The starting design is a 65-residue minibinder that lays two helices against an archaeal MCM winged-helix domain-containing protein.

Target sequence: MDEADFEELMRIQRMMARRVASESETDSKIKLMDIINELVTDKNKKVHKEAVLLEAQAQGMSEAEVDRVIRSLKDDHMIIEPEEGFIRRA

Starting design: MRRRRLRKNLKVAERGIRIIGQAIEKLERENKNGSPEIRAFIRQLKRLFFQLIAYRKELQRQLAQ

The two are predicted to dock like this:
């Protein structure tokens, strides 16, 4: 990244930082992505959605919250459901 | 003028998402058991990454109007 692009990104980040309302949603997305990354192996890139749910619940997320964050991560193009009941990184 | 500015900002957001995403991937790969300081830095990059995604979604929404 050159210096001009970096300065523009930092200006945008400062502008975005004034929108504090999304911090909880961001934390939930990071948590769920970290869970998915821990469950993925070199041999098996697909993970059971139920395994993600169980681990997320162990970390304090409700089932409704997990479902909502999964949908949001799909909207972000961070994950896909290649078949029913499975998640993989996009 | 407004649409041109939106498209410019959208391109910057898309570039930032790609660059920050690649940096996170590299840092996690190189620092699997990184110090608390390294893990905190990676977490801040992850926050920026999702903020840029949210910004891109808003720019796309405004361009669709």

The binder's first helix touches the target's N-terminal end. On its second helix, Phe50 sits among target Lys29, Ile30, Leu73 and Met78, and Tyr55 rests on target Ile12, Met15 and Met16. Binder Arg43, Lys46, Arg47 and Lys57 form salt bridges with acidic target residues. All structures and outcomes here are computed, with each model judged at its interface, and none is measured.

## Round 1: positions 16, 19, 49 and 53

With serine in place of Gly16, lysine in place of Ile19, arginine in place of Phe49 and threonine in place of Ile53, predicted binding is reduced. The pose shifts. Ser16 reaches target Ile12, but Lys19 gives up the packing on target Met1, and Arg49 that on target Met78. Trading hydrophobic contacts for poorly engaged charges may be the cost.

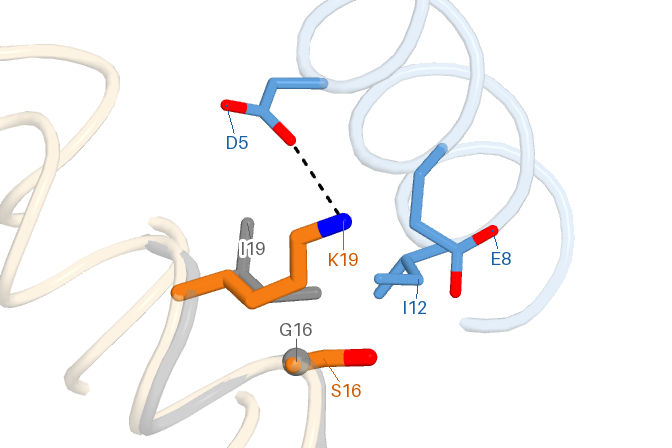
Lys19 and Ser16 near target Asp5, Glu8 and Ile12, with the old binder laid onto the new pose (old side chains gray, new orange, target blue). Dashes in these pictures mark polar contacts in a single prediction; the text counts only contacts that most of the models share.

## Round 2: positions 9, 28, 49 and 50

Aspartate in place of Asn9, proline in place of Glu28, isoleucine in place of Phe49 and glutamate in place of Phe50 give a much weaker predicted binder. No reliable pose emerges. A carboxylate probably suits the largely hydrophobic site of Phe50 poorly, and proline may disrupt the first helix.

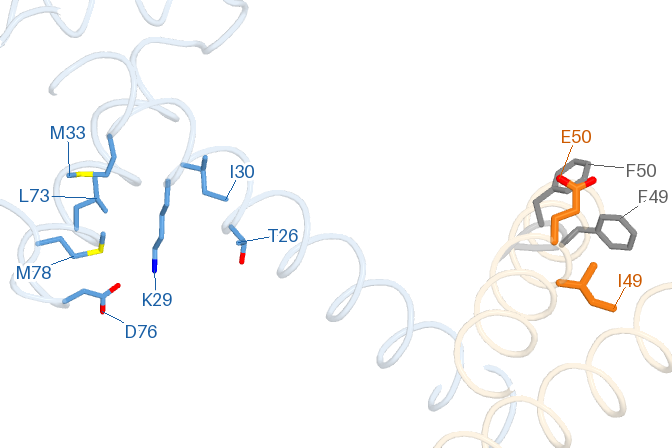
Glu50 and Ile49 with target Lys29, Ile30, Leu73 and Met78.

## Round 3: positions 28, 46, 55 and 56

Lysine in place of Glu28, valine in place of Lys46, histidine in place of Tyr55 and methionine in place of Arg56 are expected to reduce affinity sharply. The model cannot place this binder with confidence. Valine cannot keep the salt bridge to target Asp34, and histidine offers less hydrophobic surface than tyrosine; either could contribute.

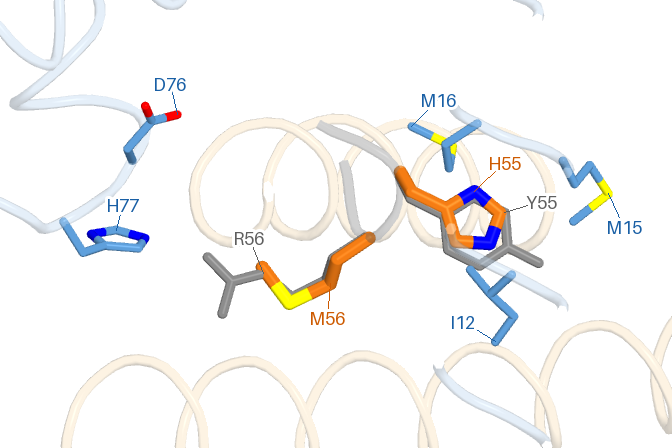
His55 and Met56, laid onto the earlier pose, near target Ile12, Met15, Met16 and Asp76.

## Round 4: positions 47 and 50

With isoleucine in place of Arg47 and aspartate in place of Phe50, the design is predicted to bind far worse. Its pose is uncertain. The mutations remove the charge that pairs with target Glu23 and Asp27, along with the ring that packs between target Ile30 and Leu73.

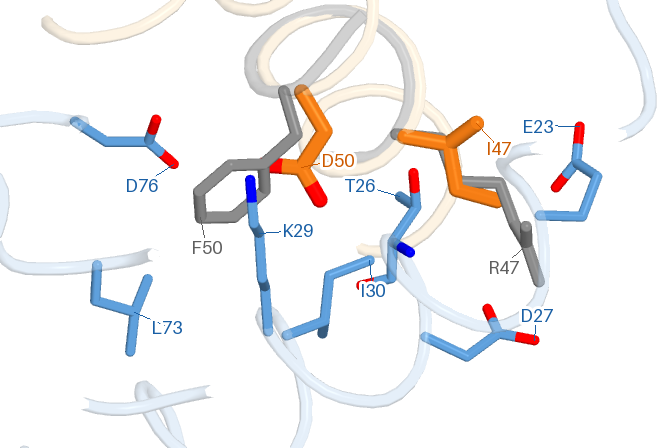
Asp50 and Ile47, laid onto the earlier pose, near target Glu23, Asp27, Ile30 and Leu73.

## Round 5: positions 43 and 48

Tyrosine in place of Arg43 and methionine in place of Leu48 improve predicted binding. Tyr43 replaces the salt bridge to target Asp27 with a hydrogen bond and also packs on target Ile30, serving a polar and a hydrophobic neighbor at once. Met48 keeps target Gln13 and reaches target Met10. This variant becomes the current lead.

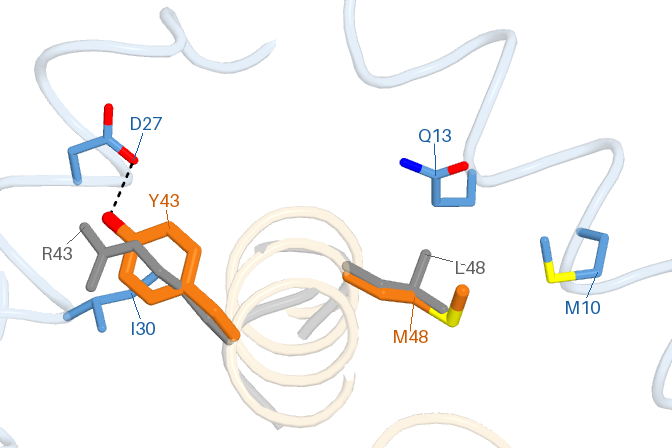
Tyr43 and Met48 with target Met10, Gln13, Asp27 and Ile30.

## Round 6: positions 19, 34 and 56

Tryptophan in place of Ile19, proline in place of Gly34 and lysine in place of Arg56 are expected to enhance affinity. The contacts explain little: Trp19 lies on target Met1 as isoleucine did, and the other two make no lasting contact. Proline might stiffen the binder's loop. All three are carried forward.

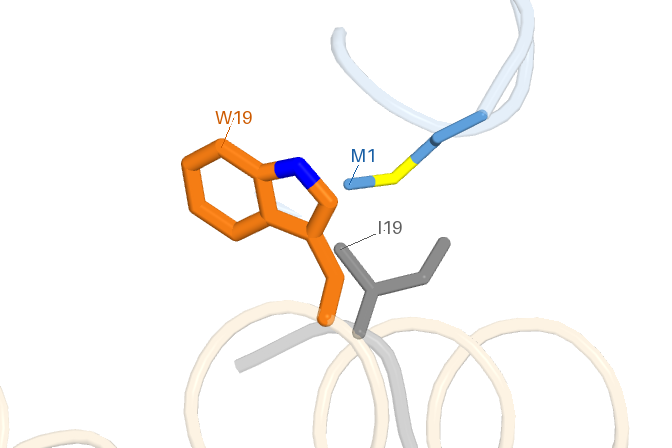
Trp19 beside target Met1.

## Round 7: positions 43, 47, 50 and 55

Phenylalanine in place of Tyr43, alanine in place of Arg47, methionine in place of Phe50 and phenylalanine in place of Tyr55 greatly reduce predicted binding. No dependable pose remains. The variant lacks the hydroxyl and charge that engage target Asp27, as well as the ring at position 50, so the cause cannot be singled out.

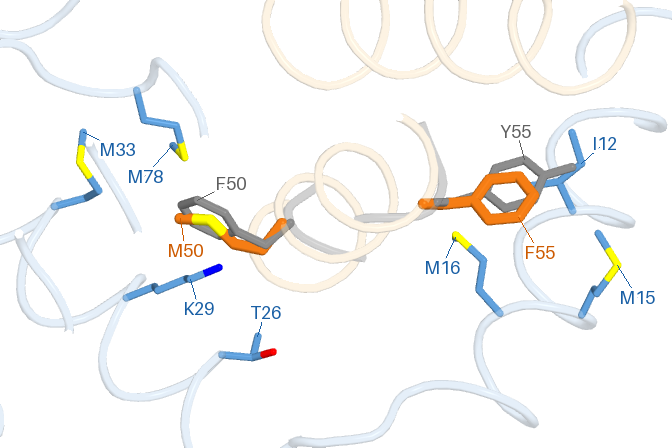
Met50 and Phe55 with target Ile12, Met16, Lys29 and Met78.

## Round 8: positions 46 and 47

Proline in place of Lys46 and methionine in place of Arg47 are expected to make a far weaker binder. Again the placement is uncertain. Neither residue can form salt bridges to target Glu23, Asp27 or Asp34, and proline may distort the second helix.

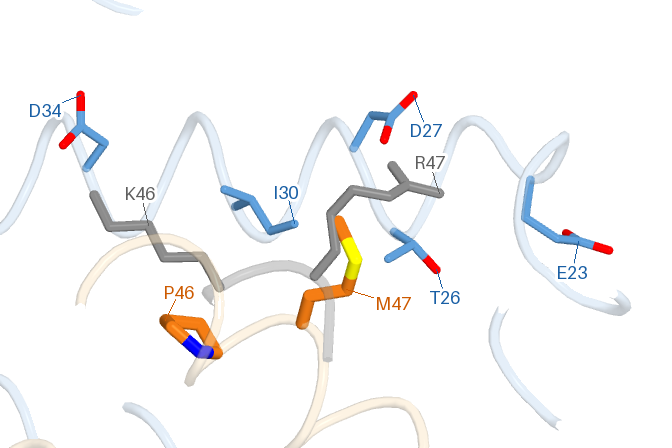
Met47 and Pro46 near target Glu23, Asp27, Ile30 and Asp34.

## Round 9: positions 16, 19, 20 and 52

With asparagine in place of Gly16, isoleucine in place of Trp19, valine in place of Ile20 and methionine in place of Leu52, the design is predicted to bind better. The pose shifts, and all four new residues pack on target Ile12, while binder Tyr55 leaves it. Binder Ala23 now meets target Leu9. Enclosing a hydrophobic side chain plausibly drives the gain, and this becomes the current lead.

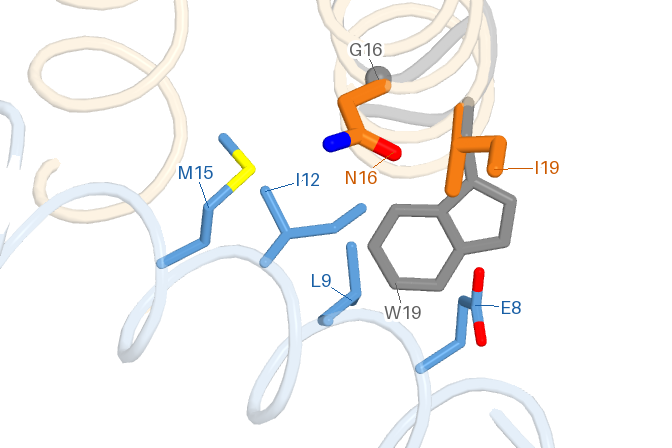
Ile19 and Asn16 near target Glu8, Leu9 and Ile12, with the old binder laid onto the new pose.

## Round 10: positions 16, 43, 48 and 52

Glycine in place of Asn16, arginine in place of Tyr43, leucine in place of Met48 and leucine in place of Met52 strongly reduce predicted binding. Binder positions 16, 19, 20, 48 and 52 all lose their packing on target Ile12. Arg43 regains its salt bridge but lacks tyrosine's contact with target Ile30. The lost packing seems to outweigh the restored charge pair.

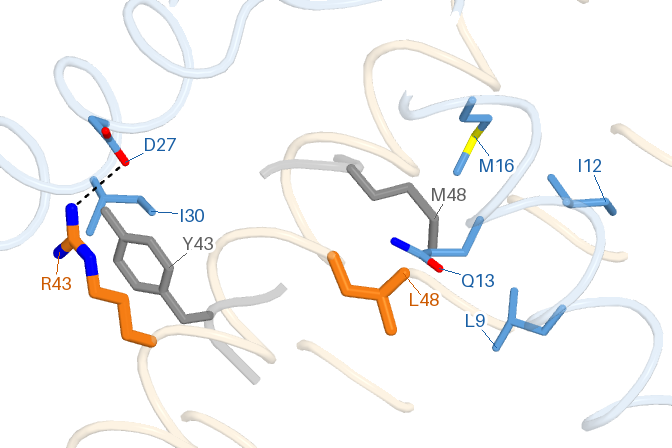
Leu48 and Arg43 with target Ile12, Gln13, Asp27 and Ile30.

## Round 11: positions 20, 44 and 57

Threonine in place of Val20, leucine in place of Gln44 and arginine in place of Lys57 give a weaker predicted binder. The more polar Thr20 comes off target Ile12, as does binder Ile19. Arg57 keeps the salt bridge to target Asp76 but exchanges the one to target Asp75 for packing and a backbone hydrogen bond. Either change may be responsible.

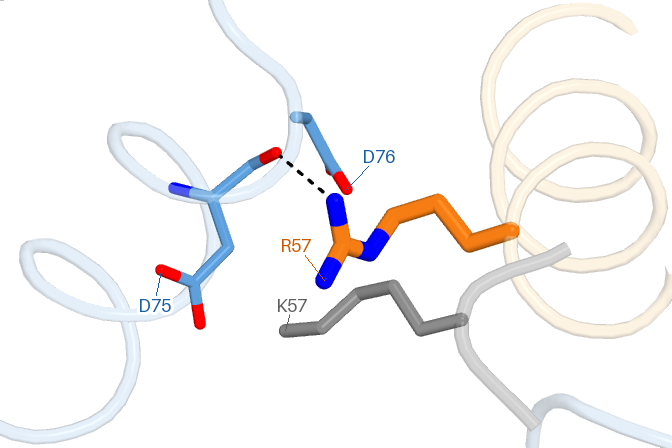
Arg57 with target Asp75 and Asp76.

## Round 12: positions 27, 28, 44 and 53

With isoleucine in place of Leu27, arginine in place of Glu28, asparagine in place of Gln44 and arginine in place of Ile53, predicted binding falls. Arg28 removes a like-charge pairing with target Asp34, and Arg53 hydrogen-bonds to the backbone of target Asp76. These apparently fail to offset the loosening of Ile27 from target Met1 and of binder Met52 from target Ile12.

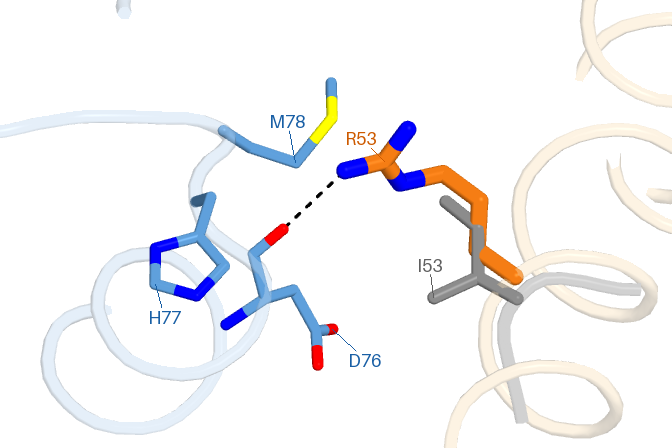
Arg53 with target Asp76, His77 and Met78.

## Round 13: positions 12, 51 and 52

Glutamine in place of Val12, glutamate in place of Gln51 and leucine in place of Met52 are expected to make a stronger binder. Glu51 brushes the target around Val20, Ser22 and Glu23, and binder Ala54 gains packing on target Glu23. Yet Gln12 makes no lasting contact, and Leu52 keeps target Met16 while losing Ile12, so the gain is only partly explained. This is the new current lead.

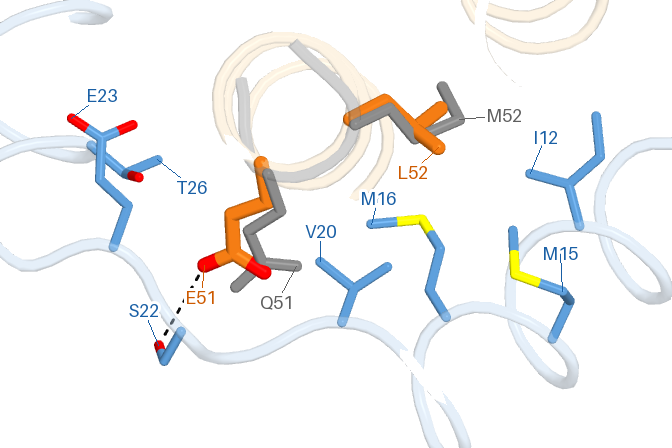
Glu51 and Leu52 near target Ile12, Met16, Val20 and Glu23.

## Round 14: positions 9, 20 and 51

Leucine in place of Asn9, isoleucine in place of Val20 and glutamine in place of Glu51 reduce predicted binding. Leu9 and Gln51 gain packing on target Arg19 and Met16, respectively, and Ile20 keeps target Ile12. One possible penalty is that binder Arg15 now approaches the similarly charged target Arg11.

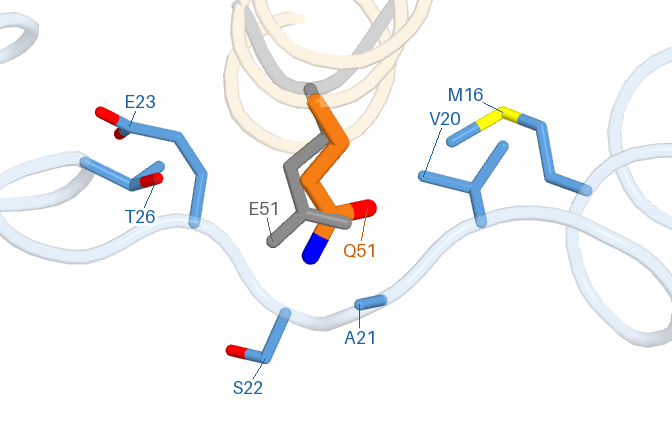
Gln51 near target Met16, Val20 and Glu23.

## Round 15: positions 19, 27, 48 and 52

With valine in place of Ile19, methionine in place of Leu27, leucine in place of Met48 and isoleucine in place of Leu52, the design is predicted to bind worse. All four keep their partners, leaving no clear explanation. Elsewhere, binder Phe41 loses target Met10, binder Ala54 loses target Glu23, and binder Tyr55 moves from target Val20 to Met16 and Arg19.

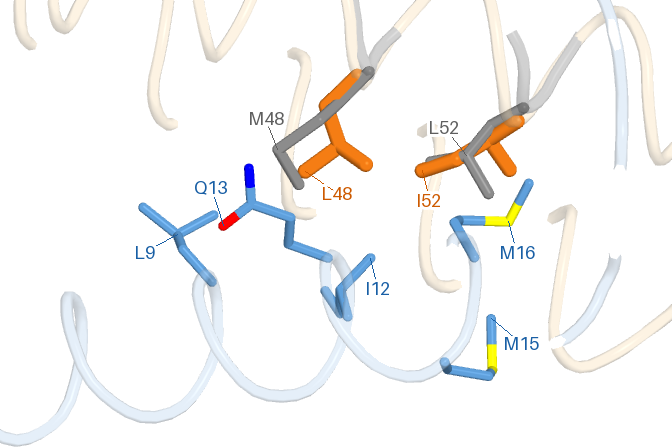
Leu48 and Ile52 with target Ile12, Gln13 and Met16.

## Round 16: positions 36, 50 and 51

Glycine in place of Pro36, tryptophan in place of Phe50 and asparagine in place of Glu51 are expected to reduce affinity greatly. Trp50 keeps phenylalanine's partners and adds target Asp76, while Asn51 hydrogen-bonds to the backbone of target Glu23. However, binder Met48 loses target Met16 and binder Tyr55 loses target Val20. The larger ring may unsettle neighboring packing.

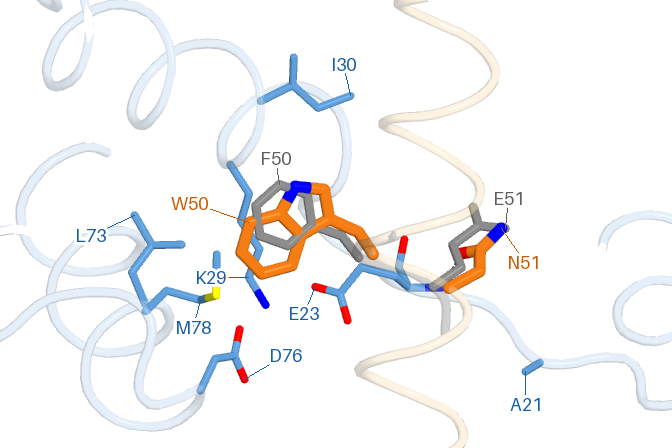
Trp50 and Asn51 with target Glu23, Lys29, Ile30, Leu73 and Met78.

## Round 17: positions 15 and 43

Isoleucine in place of Arg15 and phenylalanine in place of Tyr43 leave predicted binding much reduced. Position 15 has no lasting contact in either form. Phe43 still packs on target Ile30 but cannot hydrogen-bond to target Asp27. The missing hydroxyl is the likelier cause, though it is not tested alone.

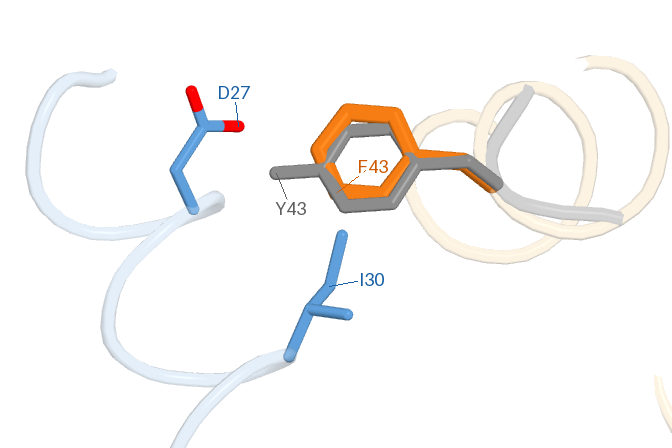
Phe43 with target Asp27 and Ile30.

## Round 18: positions 30, 41 and 44

With tyrosine in place of Glu30, valine in place of Phe41 and phenylalanine in place of Gln44, the design is predicted to bind far worse. Phe41 spans target Met1, Phe6 and Met10, whereas the short valine holds none of them. The new packing of Phe44 on target Gln13 appears to be poor compensation.

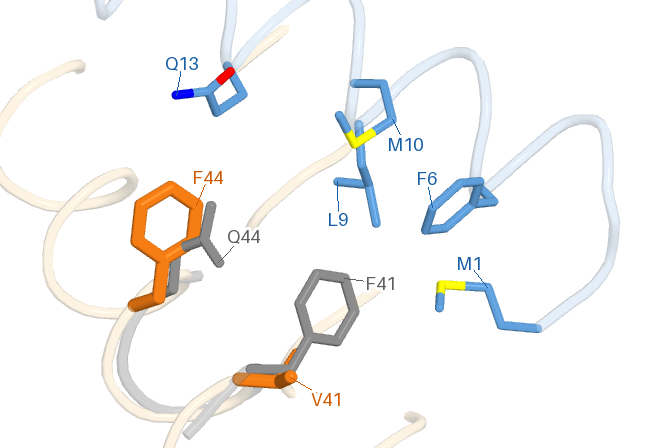
Val41 and Phe44 near target Met1, Phe6, Met10 and Gln13.

## Round 19: positions 48 and 51

Leucine in place of Met48 and asparagine in place of Glu51 leave predicted binding essentially unchanged. The pose shifts: Leu48 moves to target Met10 and Arg14, and Asn51 packs on target Ala17 and Ala21 and hydrogen-bonds to target Thr26. These contacts may balance the departure of binder Asn16 and Ile19 from target Ile12. The current lead stays.

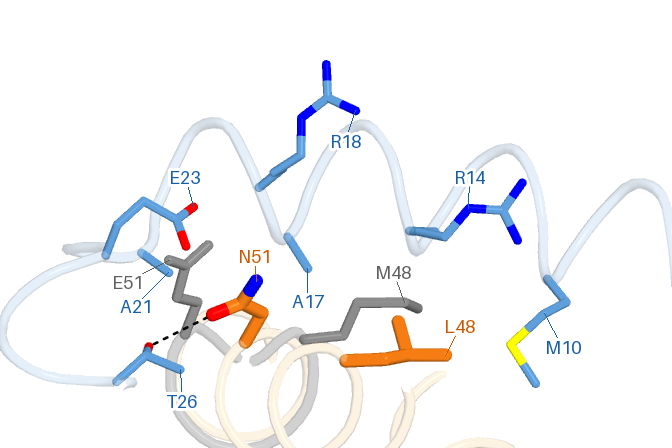
Asn51 and Leu48 with target Met10, Arg14, Ala17, Ala21 and Thr26.

## The resulting design

The best design overall comes from round 13 and builds on rounds 5, 6 and 9. Its interface is modelled with confidence, and it is predicted to bind far better than the starting design.

Final design: MRRRRLRKNLKQAERNIRIVGQAIEKLERENKNPSPEIRAFIYQLKRMFFELIAYKKELQRQLAQ

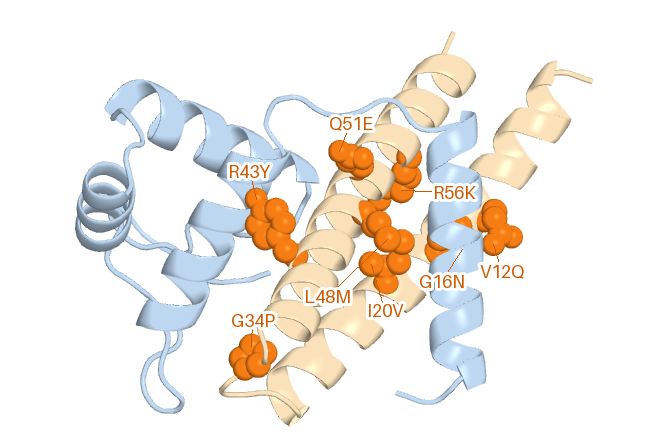
The final complex, with the target pale blue, the binder pale orange and side chains that differ from the start as orange spheres.

Because mutations arrive in groups, preferences at single positions are inferences. The predictions favor a binder that covers the target's hydrophobic patches with well-fitted side chains. Phe50 occupies the site formed by target Lys29, Ile30, Leu73 and Met78, and every variant replacing it fares far worse. Phe41 supplies a broad ring for target Met1, Phe6 and Met10. Asn16, Ile19, Val20 and Met48 surround target Ile12, with Leu52 on target Met16 and Phe49 on target Met78.

At the target's acidic residues, the predictions favor side chains that pack while making a polar bond. Tyr43 and Arg47 each engage target Asp27 and lie on target Ile30, and Lys46 does the same with target Asp34 and Ile30. Lys57 adds salt bridges to target Asp75 and Asp76.

The models argue against an acid at binder position 50, a small residue at 41, loss of the hydroxyl at 43, and neutral residues at 46 or 47. They also discourage giving up hydrophobic packing just to gain a salt bridge or hydrogen bond.